The target is a sequence annotated as the beta subunit of DNA-directed RNA polymerase from Trinickia, and it may represent just one domain.

Target sequence: MAADIDKPEKTARLNVLVVVDTAYVKSTYGPNGHTTEPHAIGSEGQFMICPGARAVHARGAHELRLKAGIGDRVAVRVTSICANAGDAVIAYGFTHASGTKAFGHFEQVVQVRAGAVRPDPDSPYRNGLPPIESAADFTSFDSIVVRRGIERLRLAFALYVVSSNGQAQRPFGYYAWNPTISIE

Its site combines strands and loops, with hydrophobic Ile70, Ile144 and Val146, basic Arg73, Lys101, Arg147 and Arg148, and the rings of His96 and His105. The binder is a 72-residue miniprotein that meets it mainly through helices 2 and 3.

Starting binder: MKKLKEKFEKLVKNDDELIEFLDELGDEYGDEDGEESDELVDTVMEVIKARRKGASLSEVSEILDKFLKKYS

This is the structural model for those sequences.
């Protein structure tokens, strides 16, 4: 389906969430200390999530098939299984590795929301509502579909672990993963 | 070069046809890693972004013409 690219509200925005099983990554590959030489890893500890209507195959795995057209926007977000509350991950690179250049260059984007919602632990019924509203930053890697095809990408991410006193997250290691995304 | 610009102007009258043209451009220039495919990607991005900012199809054809002058 062709997108109506002169009317931005009519092009799709595809959200892809990458979830990292940090316990698996740590136990399988161990630590390393270099952001510029991340450790290459397999696909067993990473899951890609995209809504079913847009994802054709292989949900939650290393290969994602998307129903998307030239002009569709894509935003990729990366988190740990616990949403970075314990072990945390920070994606710091998302680039072409091989195959079709189906996406334009991915740019890291920070979206600031002054009134982002989070659950209120002191809410009247202790169910989180009404929420606390406060400033928060939301990071993604954004691009646009520029061609149909199969692209192998490279995701570089840092893994952090909770410090011994529970108050900070400290570097554990740096990893590179090569997911495949197909645009149909 | 003049042939492909004339083809664009005759055949591309809306965004659906623009997308089809860009898809064909990808097939012709996008297969090899290197400067040509990198500049194709950049050109397609520029076209899409310009269109979203309200550029006419004529203005978009000028962006495409710059790429085609270099690589066709």
């Amino acid at each position: 389906m062709a997108a109506d690219i002169d009317k931005p509200e009519k092009t799709a925005r595809l959200n892809v969430l990458v979830v990292v099983d940090t316990a698996y990554v740590k136990s399988t590959y161990g630590p390393n200390g270099h952001t510029t030489e991340p450790h290459a890893i397999g696909s067993e500890g990473q899951f890609m999530i995209c809504p079913g209507a847009r994802a054709v195959h292989a949900r939650g795995a290393h290969e994602l098939r998307l129903k998307a057209g030239i002009g569709d926007r894509v935003a990729v977000r990366v988190t740990s299984i616990c949403a970075n509350a314990g072990d945390a991950v920070i994606a710091y690179g998302f680039t072409h590795a091989s195959g079709t250049k189906a996406f334009g260059h991915f740019e890291q984007v920070v979206q600031v929301r002054a009134g982002a919602v989070r659950p209120d632990p002191d809410s009247p019924y202790r169910n989180g509502l009404p929420p606390i509203e406060s400033a928060a930053d939301f990071t993604s890697f954004d691009s646009i579909v520029v061609r149909r095809g199969i692209e192998r990408l490279r995701l570089a991410f840092a893994l952090y672990v909770v410090s011994s006193n529970g108050q900070a997250q400290r570097p554990f290691g740096y990893y590179a993963w090569n997911p495949t995304i197909s645009i149909e | 070069m003049k042939k492909l610009k004339e083809k664009f102007e005759k055949l591309v009258k809306n965004d659906d046809e623009l997308i089809e043209f860009l898809d064909e451009l990808g097939d012709e220039y996008g297969d090899e890693d290197g400067e040509e495919s990198d500049e194709l990607v950049d050109t397609v991005m520029e076209v899409i972004k310009a269109r979203r900012k309200g550029a006419s199809l004529s203005e978009v054809s000028e962006i495409l013409d710059k790429f085609l002058k270099k690589y066709s």

Nothing here is tested at the bench: all structures and effects on binding are computed. Each variant mutates the reference, the best binder so far, and is compared with it.

## Variant 1

What happens on changing isoleucine 19 to phenylalanine, leucine 22 to lysine and aspartate 38 to glycine? Ile19 rests against target Ile5 and Ile70, Leu22 also meets Ile70, and Asp38 forms a salt bridge with target Lys101.

The variant is predicted to bind far more weakly, and it cannot be placed reliably. Crowding or charge beside the target's isoleucines may contribute, as may a helix-loosening glycine.

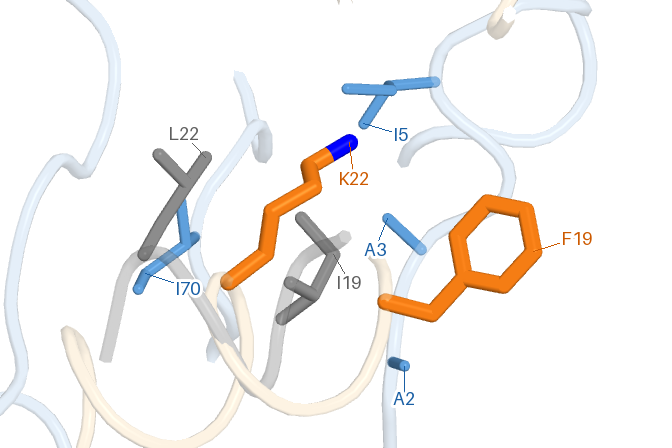
Isoleucine 19 to phenylalanine and leucine 22 to lysine, overlaid on the reference pose near target Ile5 and Ile70, with old side chains gray, new ones orange and target residues blue. These views use one predicted model apiece and draw its polar contacts as dashes; the text counts only contacts that most of the models share.

## Variant 2

How does the binder fare with aspartate 23 to glutamate, valine 41 to glutamate and arginine 51 to leucine? Asp23 pairs with target Arg148, Val41 sits against target Lys101 and Val146, and Arg51 lies along target Ile5.

The mutations are predicted to diminish binding greatly, leaving the pose uncertain. Burying a carboxylate against Val146 is a plausible cost, though it is not tested alone.

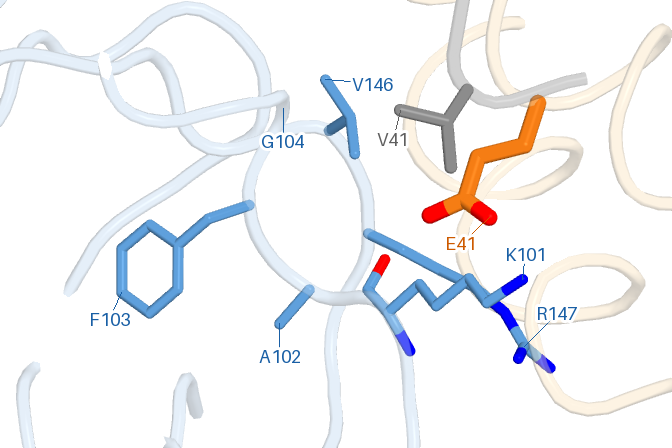
Valine 41 to glutamate, overlaid on the reference pose near target Lys101 and Val146.

## Variant 3

What comes of valine 41 to isoleucine, methionine 45 to leucine and arginine 51 to lysine? Val41 contacts target Lys101 and Val146, Met45 covers target Gly104, Ile144 and Val146, and Arg51 meets target Ile5.

This variant is inferior by the score. Ile41 keeps its partners, but Leu45 misses Gly104 and Lys51 finds no lasting contact. Binder Ile48 also trades target Ile144 for Ile70. Shorter side chains at 45 and 51 may leave the surface less well covered.

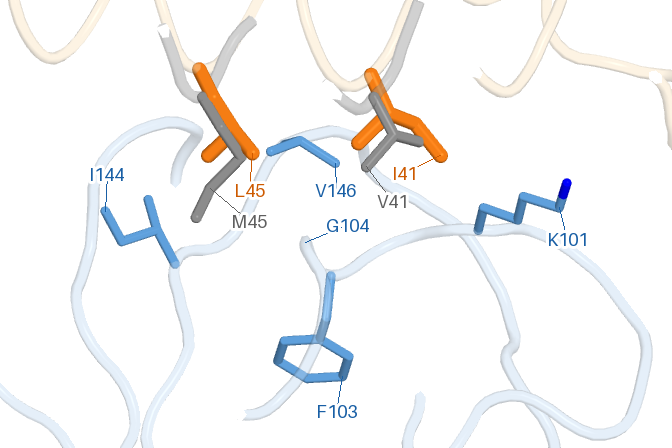
Valine 41 to isoleucine and methionine 45 to leucine, beside target Lys101, Gly104, Ile144 and Val146.

## Variant 4

How does helix 2 respond to aspartate 16 to glutamate, leucine 18 to lysine and leucine 22 to isoleucine? Asp16 has no regular partner, Leu18 grazes target Ile5, and Leu22 leans on target Ile70.

The set is predicted to destabilize the complex severely, and no dependable pose emerges. Lysine in place of a hydrophobic residue could disturb the binder's own packing.

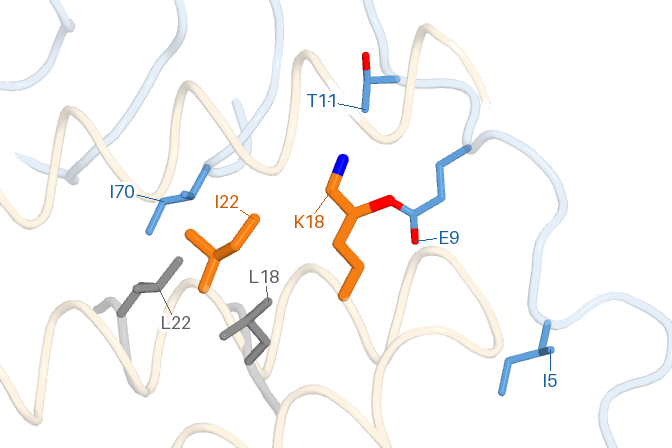
Leucine 22 to isoleucine and leucine 18 to lysine, near target Ile5 and Ile70.

## Variant 5

What follows from aspartate 23 to methionine, aspartate 38 to tyrosine and arginine 52 to serine? The aspartates pair with target Arg148 and Lys101, respectively. Arg52 hydrogen-bonds to target Thr11 and the Gly71 backbone, and lies against target Arg73 despite their like charges.

Much weaker binding is predicted, with no trustworthy placement. Methionine cannot form a salt bridge and serine lacks arginine's reach, so several losses may add up.

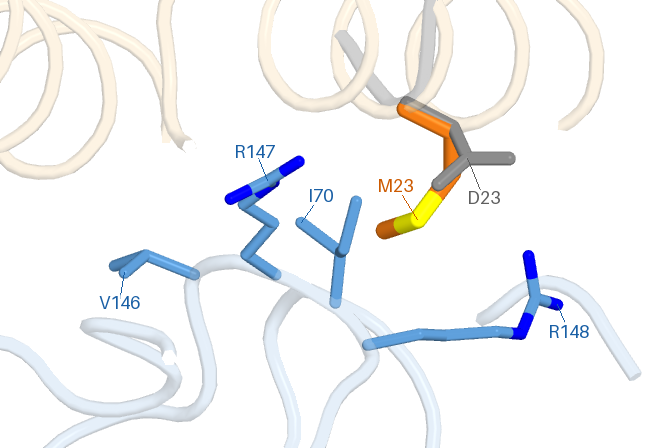
Aspartate 23 to methionine, overlaid on the reference pose near target Ile70 and Arg148.

## Variant 6

What is the effect of leucine 18 to phenylalanine, aspartate 38 to tyrosine and valine 44 to isoleucine? Leu18 brushes target Ile5, Asp38 pairs with target Lys101, and Val44 touches target Val146.

The variant is predicted to bind more weakly. Tyr38 lies against Lys101 and Ile44 keeps Val146, while Phe18 makes no consistent contact. The binder shifts, and its Gly30 loses a backbone hydrogen bond to target Arg147. Added bulk may cause the shift, but no single mutation can be blamed.

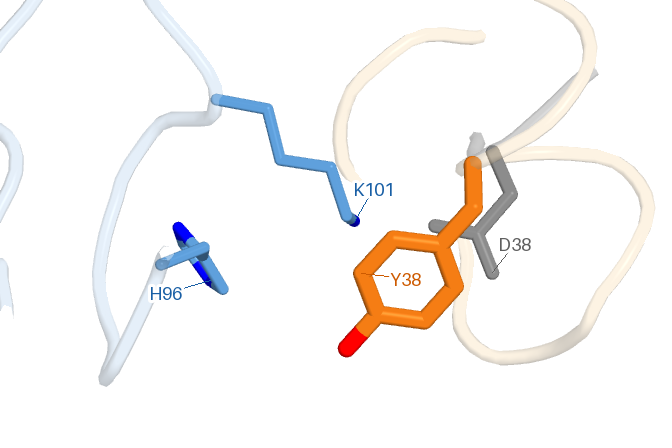
Aspartate 38 to tyrosine, beside target His96 and Lys101.

## Variant 7

Where do glycine 30 to tyrosine, aspartate 33 to glutamine and arginine 52 to tryptophan leave the design? Gly30 bonds through its backbone to target Arg147, Asp33 pairs with target Lys101, and Arg52 engages target Thr11, Gly71 and Arg73.

Predicted binding is essentially unchanged. Tyr30 only skims Arg147, Gln33 lets go, and binder Asp31 and Ser37 lose their bonds to Arg147 and Lys101. However, Trp52 settles against target Arg73 and Ile144, while binder Glu36 touches Lys101 and pairs with Arg147. Gains and losses seem to cancel.

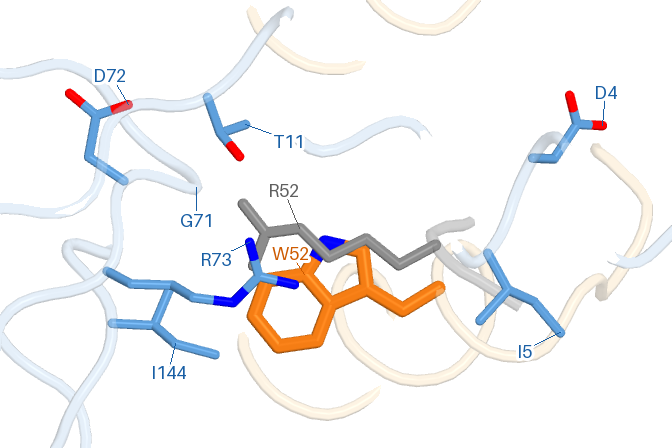
Arginine 52 to tryptophan, near target Thr11, Gly71, Arg73 and Ile144.

## Variant 8

What results from aspartate 27 to phenylalanine, arginine 51 to glutamate and arginine 52 to aspartate? Asp27 lightly touches target Arg147, Arg51 meets target Ile5, and Arg52 engages target Thr11, Gly71 and Arg73.

By the score the variant is far inferior, and its pose is unresolved. Although an acid might seem to suit Arg73, aspartate is short and cannot donate arginine's hydrogen bonds, which may be part of the cost.

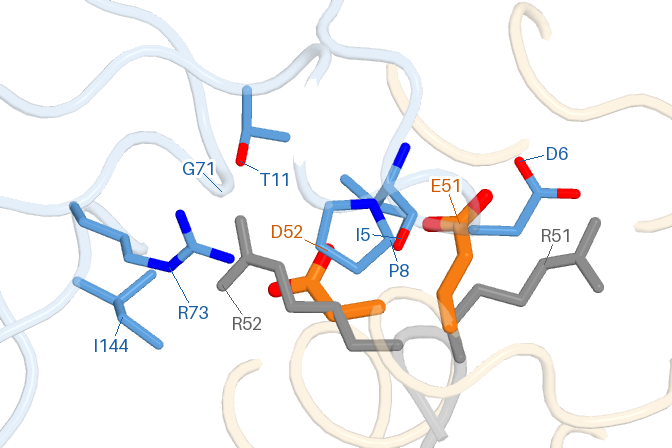
Arginine 52 to aspartate and arginine 51 to glutamate, overlaid on the reference pose near target Ile5, Thr11, Gly71 and Arg73.

## Variant 9

How do aspartate 23 to glutamine, methionine 45 to phenylalanine and arginine 51 to alanine affect the complex? Asp23 pairs with target Arg148, Met45 covers target Gly104, Ile144 and Val146, and Arg51 rests on target Ile5.

They are predicted to destabilize it greatly, and the model settles on no clear arrangement. Glutamine gives up the charge facing Arg148, and a rigid ring may fit poorly where flexible methionine lies.

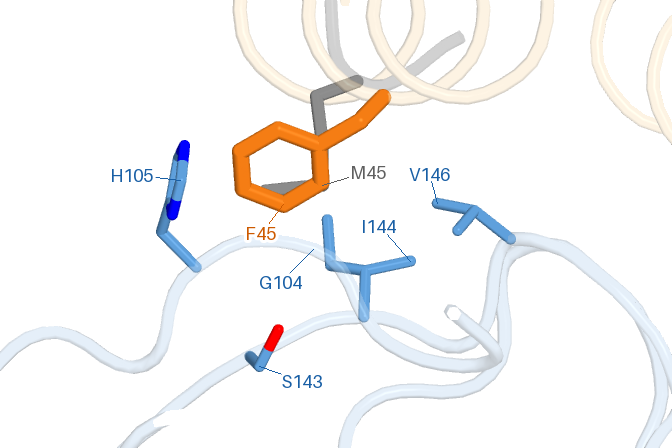
Methionine 45 to phenylalanine, near target Gly104, Ile144 and Val146.

## Variant 10

What about valine 41 to isoleucine, valine 44 to phenylalanine and lysine 70 to serine? Both valines touch target Val146, Val41 also meets target Lys101, and Lys70, in helix 4, has no stable target partner.

A steep fall in binding is predicted, with the placement in doubt. Since Ile41 keeps its contacts in variant 3, crowding by Phe44 is the likelier suspect.

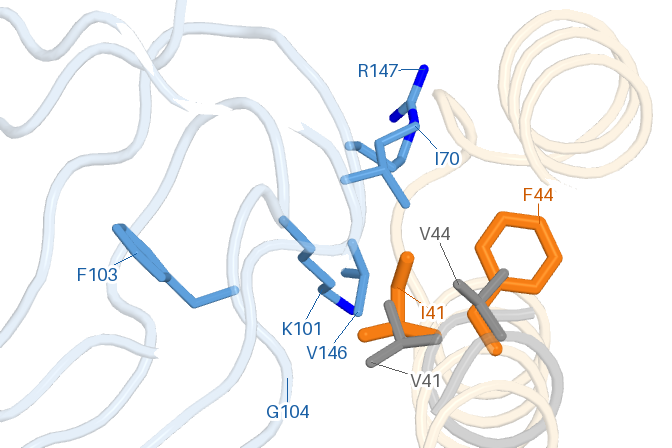
Valine 41 to isoleucine and valine 44 to phenylalanine, near target Lys101 and Val146.

## Variant 11

How does helix 3 take methionine 45 to proline, isoleucine 48 to tryptophan and arginine 51 to serine? Met45 covers target Gly104, Ile144 and Val146, Ile48 meets target Gly71 and Ile144, and Arg51 touches target Ile5.

This combination is predicted to diminish binding sharply and yields no credible pose. Proline interrupts a helix's backbone hydrogen bonds, and tryptophan may be too large for the space at 48.

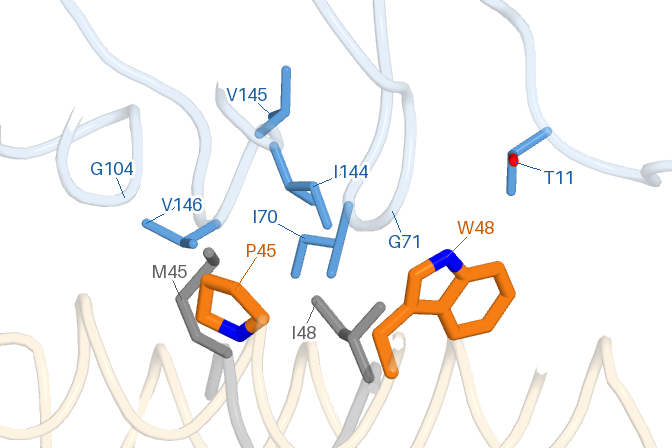
Isoleucine 48 to tryptophan and methionine 45 to proline, near target Gly71, Gly104 and Ile144.

## Variant 12

What does aspartate 38 to asparagine do on its own? Asp38 forms a salt bridge with target Lys101.

The variant is about level with the reference by the score. Asn38 hydrogen-bonds to Lys101 and rests against it, suggesting that the negative charge here is dispensable.

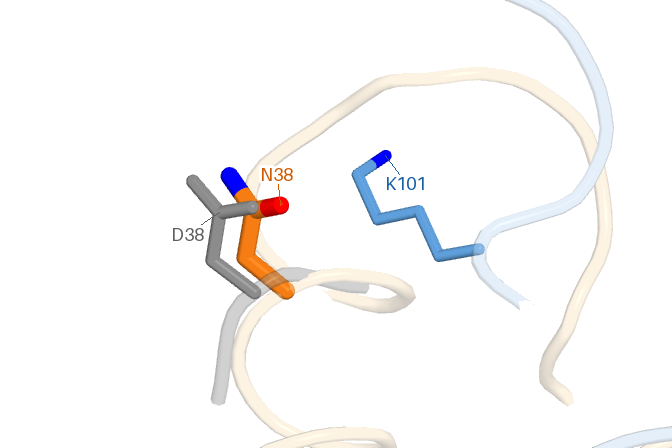
Aspartate 38 to asparagine, beside target Lys101.

## Variant 13

And what does aspartate 38 to tryptophan do? Again, the old residue's partner is target Lys101.

The mutation is predicted to boost binding, and this variant becomes the reference. Trp38 contacts target His96 and His105 as well as Lys101. Its broad ring probably gains more from covering the histidines and the lysine's hydrocarbon stem than the salt bridge provides. The smaller tyrosine in variant 6 reaches only Lys101.

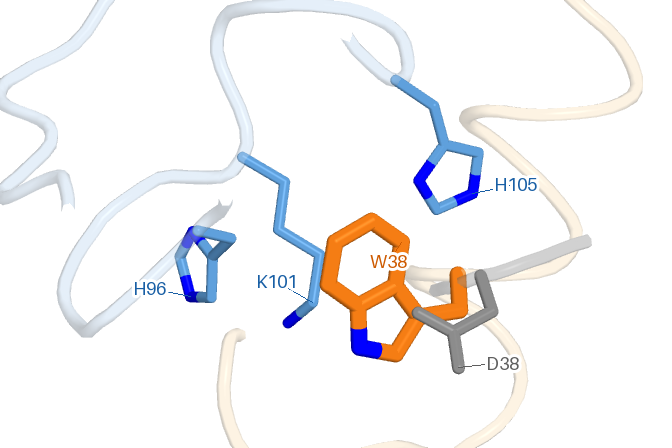
Aspartate 38 to tryptophan, among target His96, Lys101 and His105.

## Variant 14

What happens with aspartate 23 to glutamate, valine 44 to threonine and isoleucine 48 to leucine? Asp23 pairs with target Arg148, Val44 touches target Val146, and Ile48 meets target Gly71 and Ile144.

The variant is predicted to bind more tightly, so all three mutations carry forward. In a shifted pose, Glu23 keeps the salt bridge and adds target Ile70, Thr44 stays on Val146, and Leu48 meets Ile70 and Gly71. Binder Lys49 picks up Ile144, while Leu22 leaves Ile70 and Arg52 loses its bond to target Thr11.

A better fit around Ile70 may explain the gain, though the credit cannot be divided. Glu23 also appears in variant 2, which suggests that the trouble there lies with the other mutations.

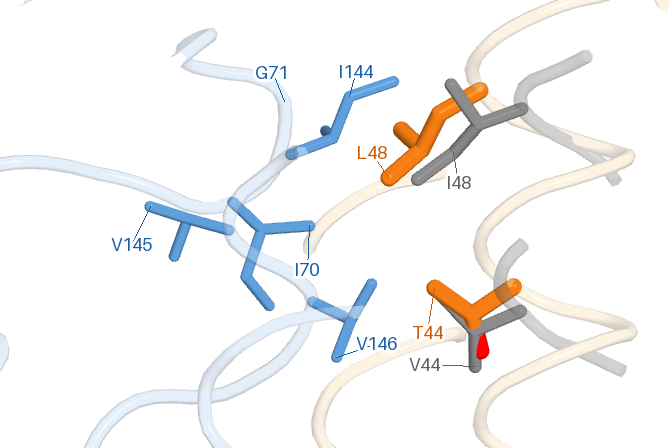
Isoleucine 48 to leucine and valine 44 to threonine, near target Ile70, Gly71, Ile144 and Val146.

## Variant 15

In this setting, what is the effect of tryptophan 38 to aspartate? Trp38 lies against target His96, Lys101 and His105.

The reversal is predicted to diminish binding. Asp38 restores the Lys101 salt bridge but leaves the histidines. Binder Leu48 gains target Ile144, while Met45 loses target Val146. Ring coverage again appears more valuable here than charge pairing.

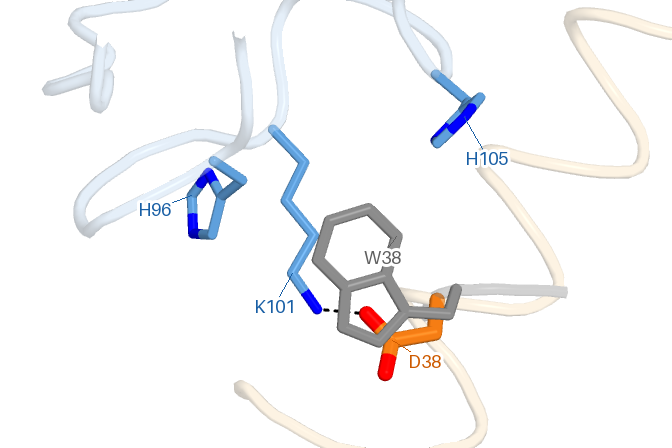
Tryptophan 38 to aspartate, beside target His96, Lys101 and His105.

## Variant 16

What comes of changing the binder's lysine 2 to serine, glutamate 9 to aspartate and methionine 45 to glutamate? The first two have no persistent target contact, and Met45 covers target Gly104, Ile144 and Val146.

The set is predicted to stabilize the complex, and this variant is the new reference. Ser2 and Asp9 stay out of the interface. Glu45 keeps Gly104 and Ile144 and hydrogen-bonds to the backbone of target His105. It no longer touches Val146, but binder Leu48 now reaches both Val146 and Ile144, as Lys49 releases Ile144. A flexible stem with a hydrogen-bonding tip plausibly explains the gain, although Glu45 is not tested alone.

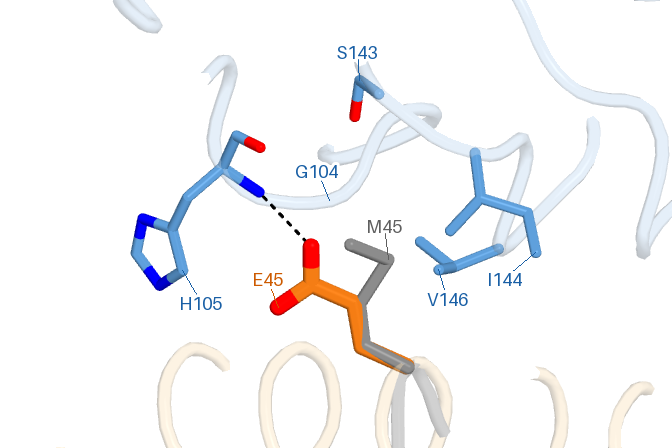
Methionine 45 to glutamate, near target Gly104, His105, Ile144 and Val146.

## Variant 17

What does leucine 48 to asparagine do? Leu48 nestles among target Ile70, Gly71, Ile144 and Val146.

This single mutation is far inferior by the score. Asn48 retains only Ile144, and binder Leu22 regains Ile70 without making up the loss. A polar amide probably suits this hydrophobic patch poorly.

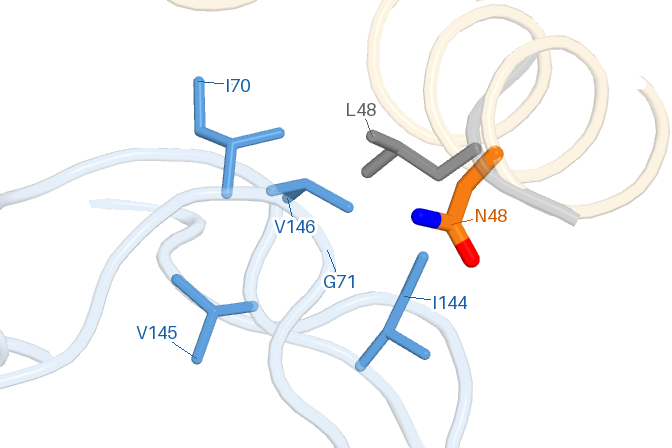
Leucine 48 to asparagine, among target Ile70, Gly71, Ile144 and Val146.

## The final design and what the target wants

Variant 16 is the best overall, with a confidently modelled interface and much tighter predicted binding than the start. It carries Ser2, Asp9, Glu23, Trp38, Thr44, Glu45 and Leu48.

Final binder: MSKLKEKFDKLVKNDDELIEFLEELGDEYGDEDGEESWELVDTTEEVLKARRKGASLSEVSEILDKFLKKYS

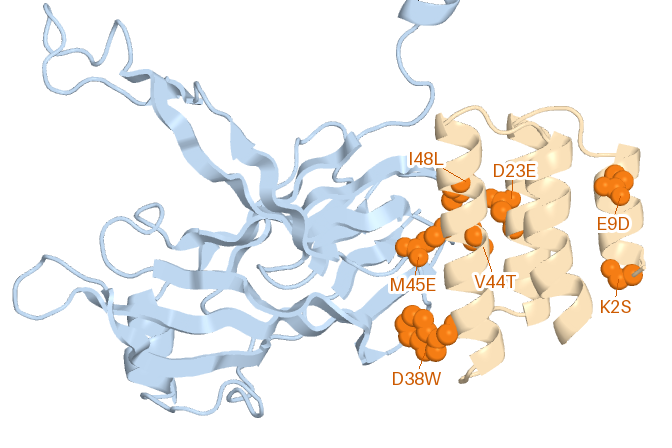
The whole final complex, with the target pale blue, the binder pale orange and side chains that differ from the start as orange spheres.

The clearest preferences in the predictions, each isolated by single mutations, are tryptophan at binder position 38, against target His96, Lys101 and His105, and hydrophobic leucine over asparagine at 48, against target Ile70, Gly71, Ile144 and Val146.

On evidence from combined mutations, they also favor compact side chains at 41 and 44 against target Val146, glutamate at 45 reaching the target's His105 backbone, and an acid at 23 facing target Arg148. Arginine or tryptophan at 52 can lie against target Arg73. The final binder is further supported by Ile19 on target Ile70, by Gly26, Gly30 and Asp31 holding target Arg147, and by hydrogen bonds from Ser37 to target Lys101 and from Asp42 to target His105.

The predictions argue against a polar amide at 48 and, less certainly, against charge at 18, 22 or 41, large rings at 44, 45 or 48, short residues at 52, and proline within helix 3.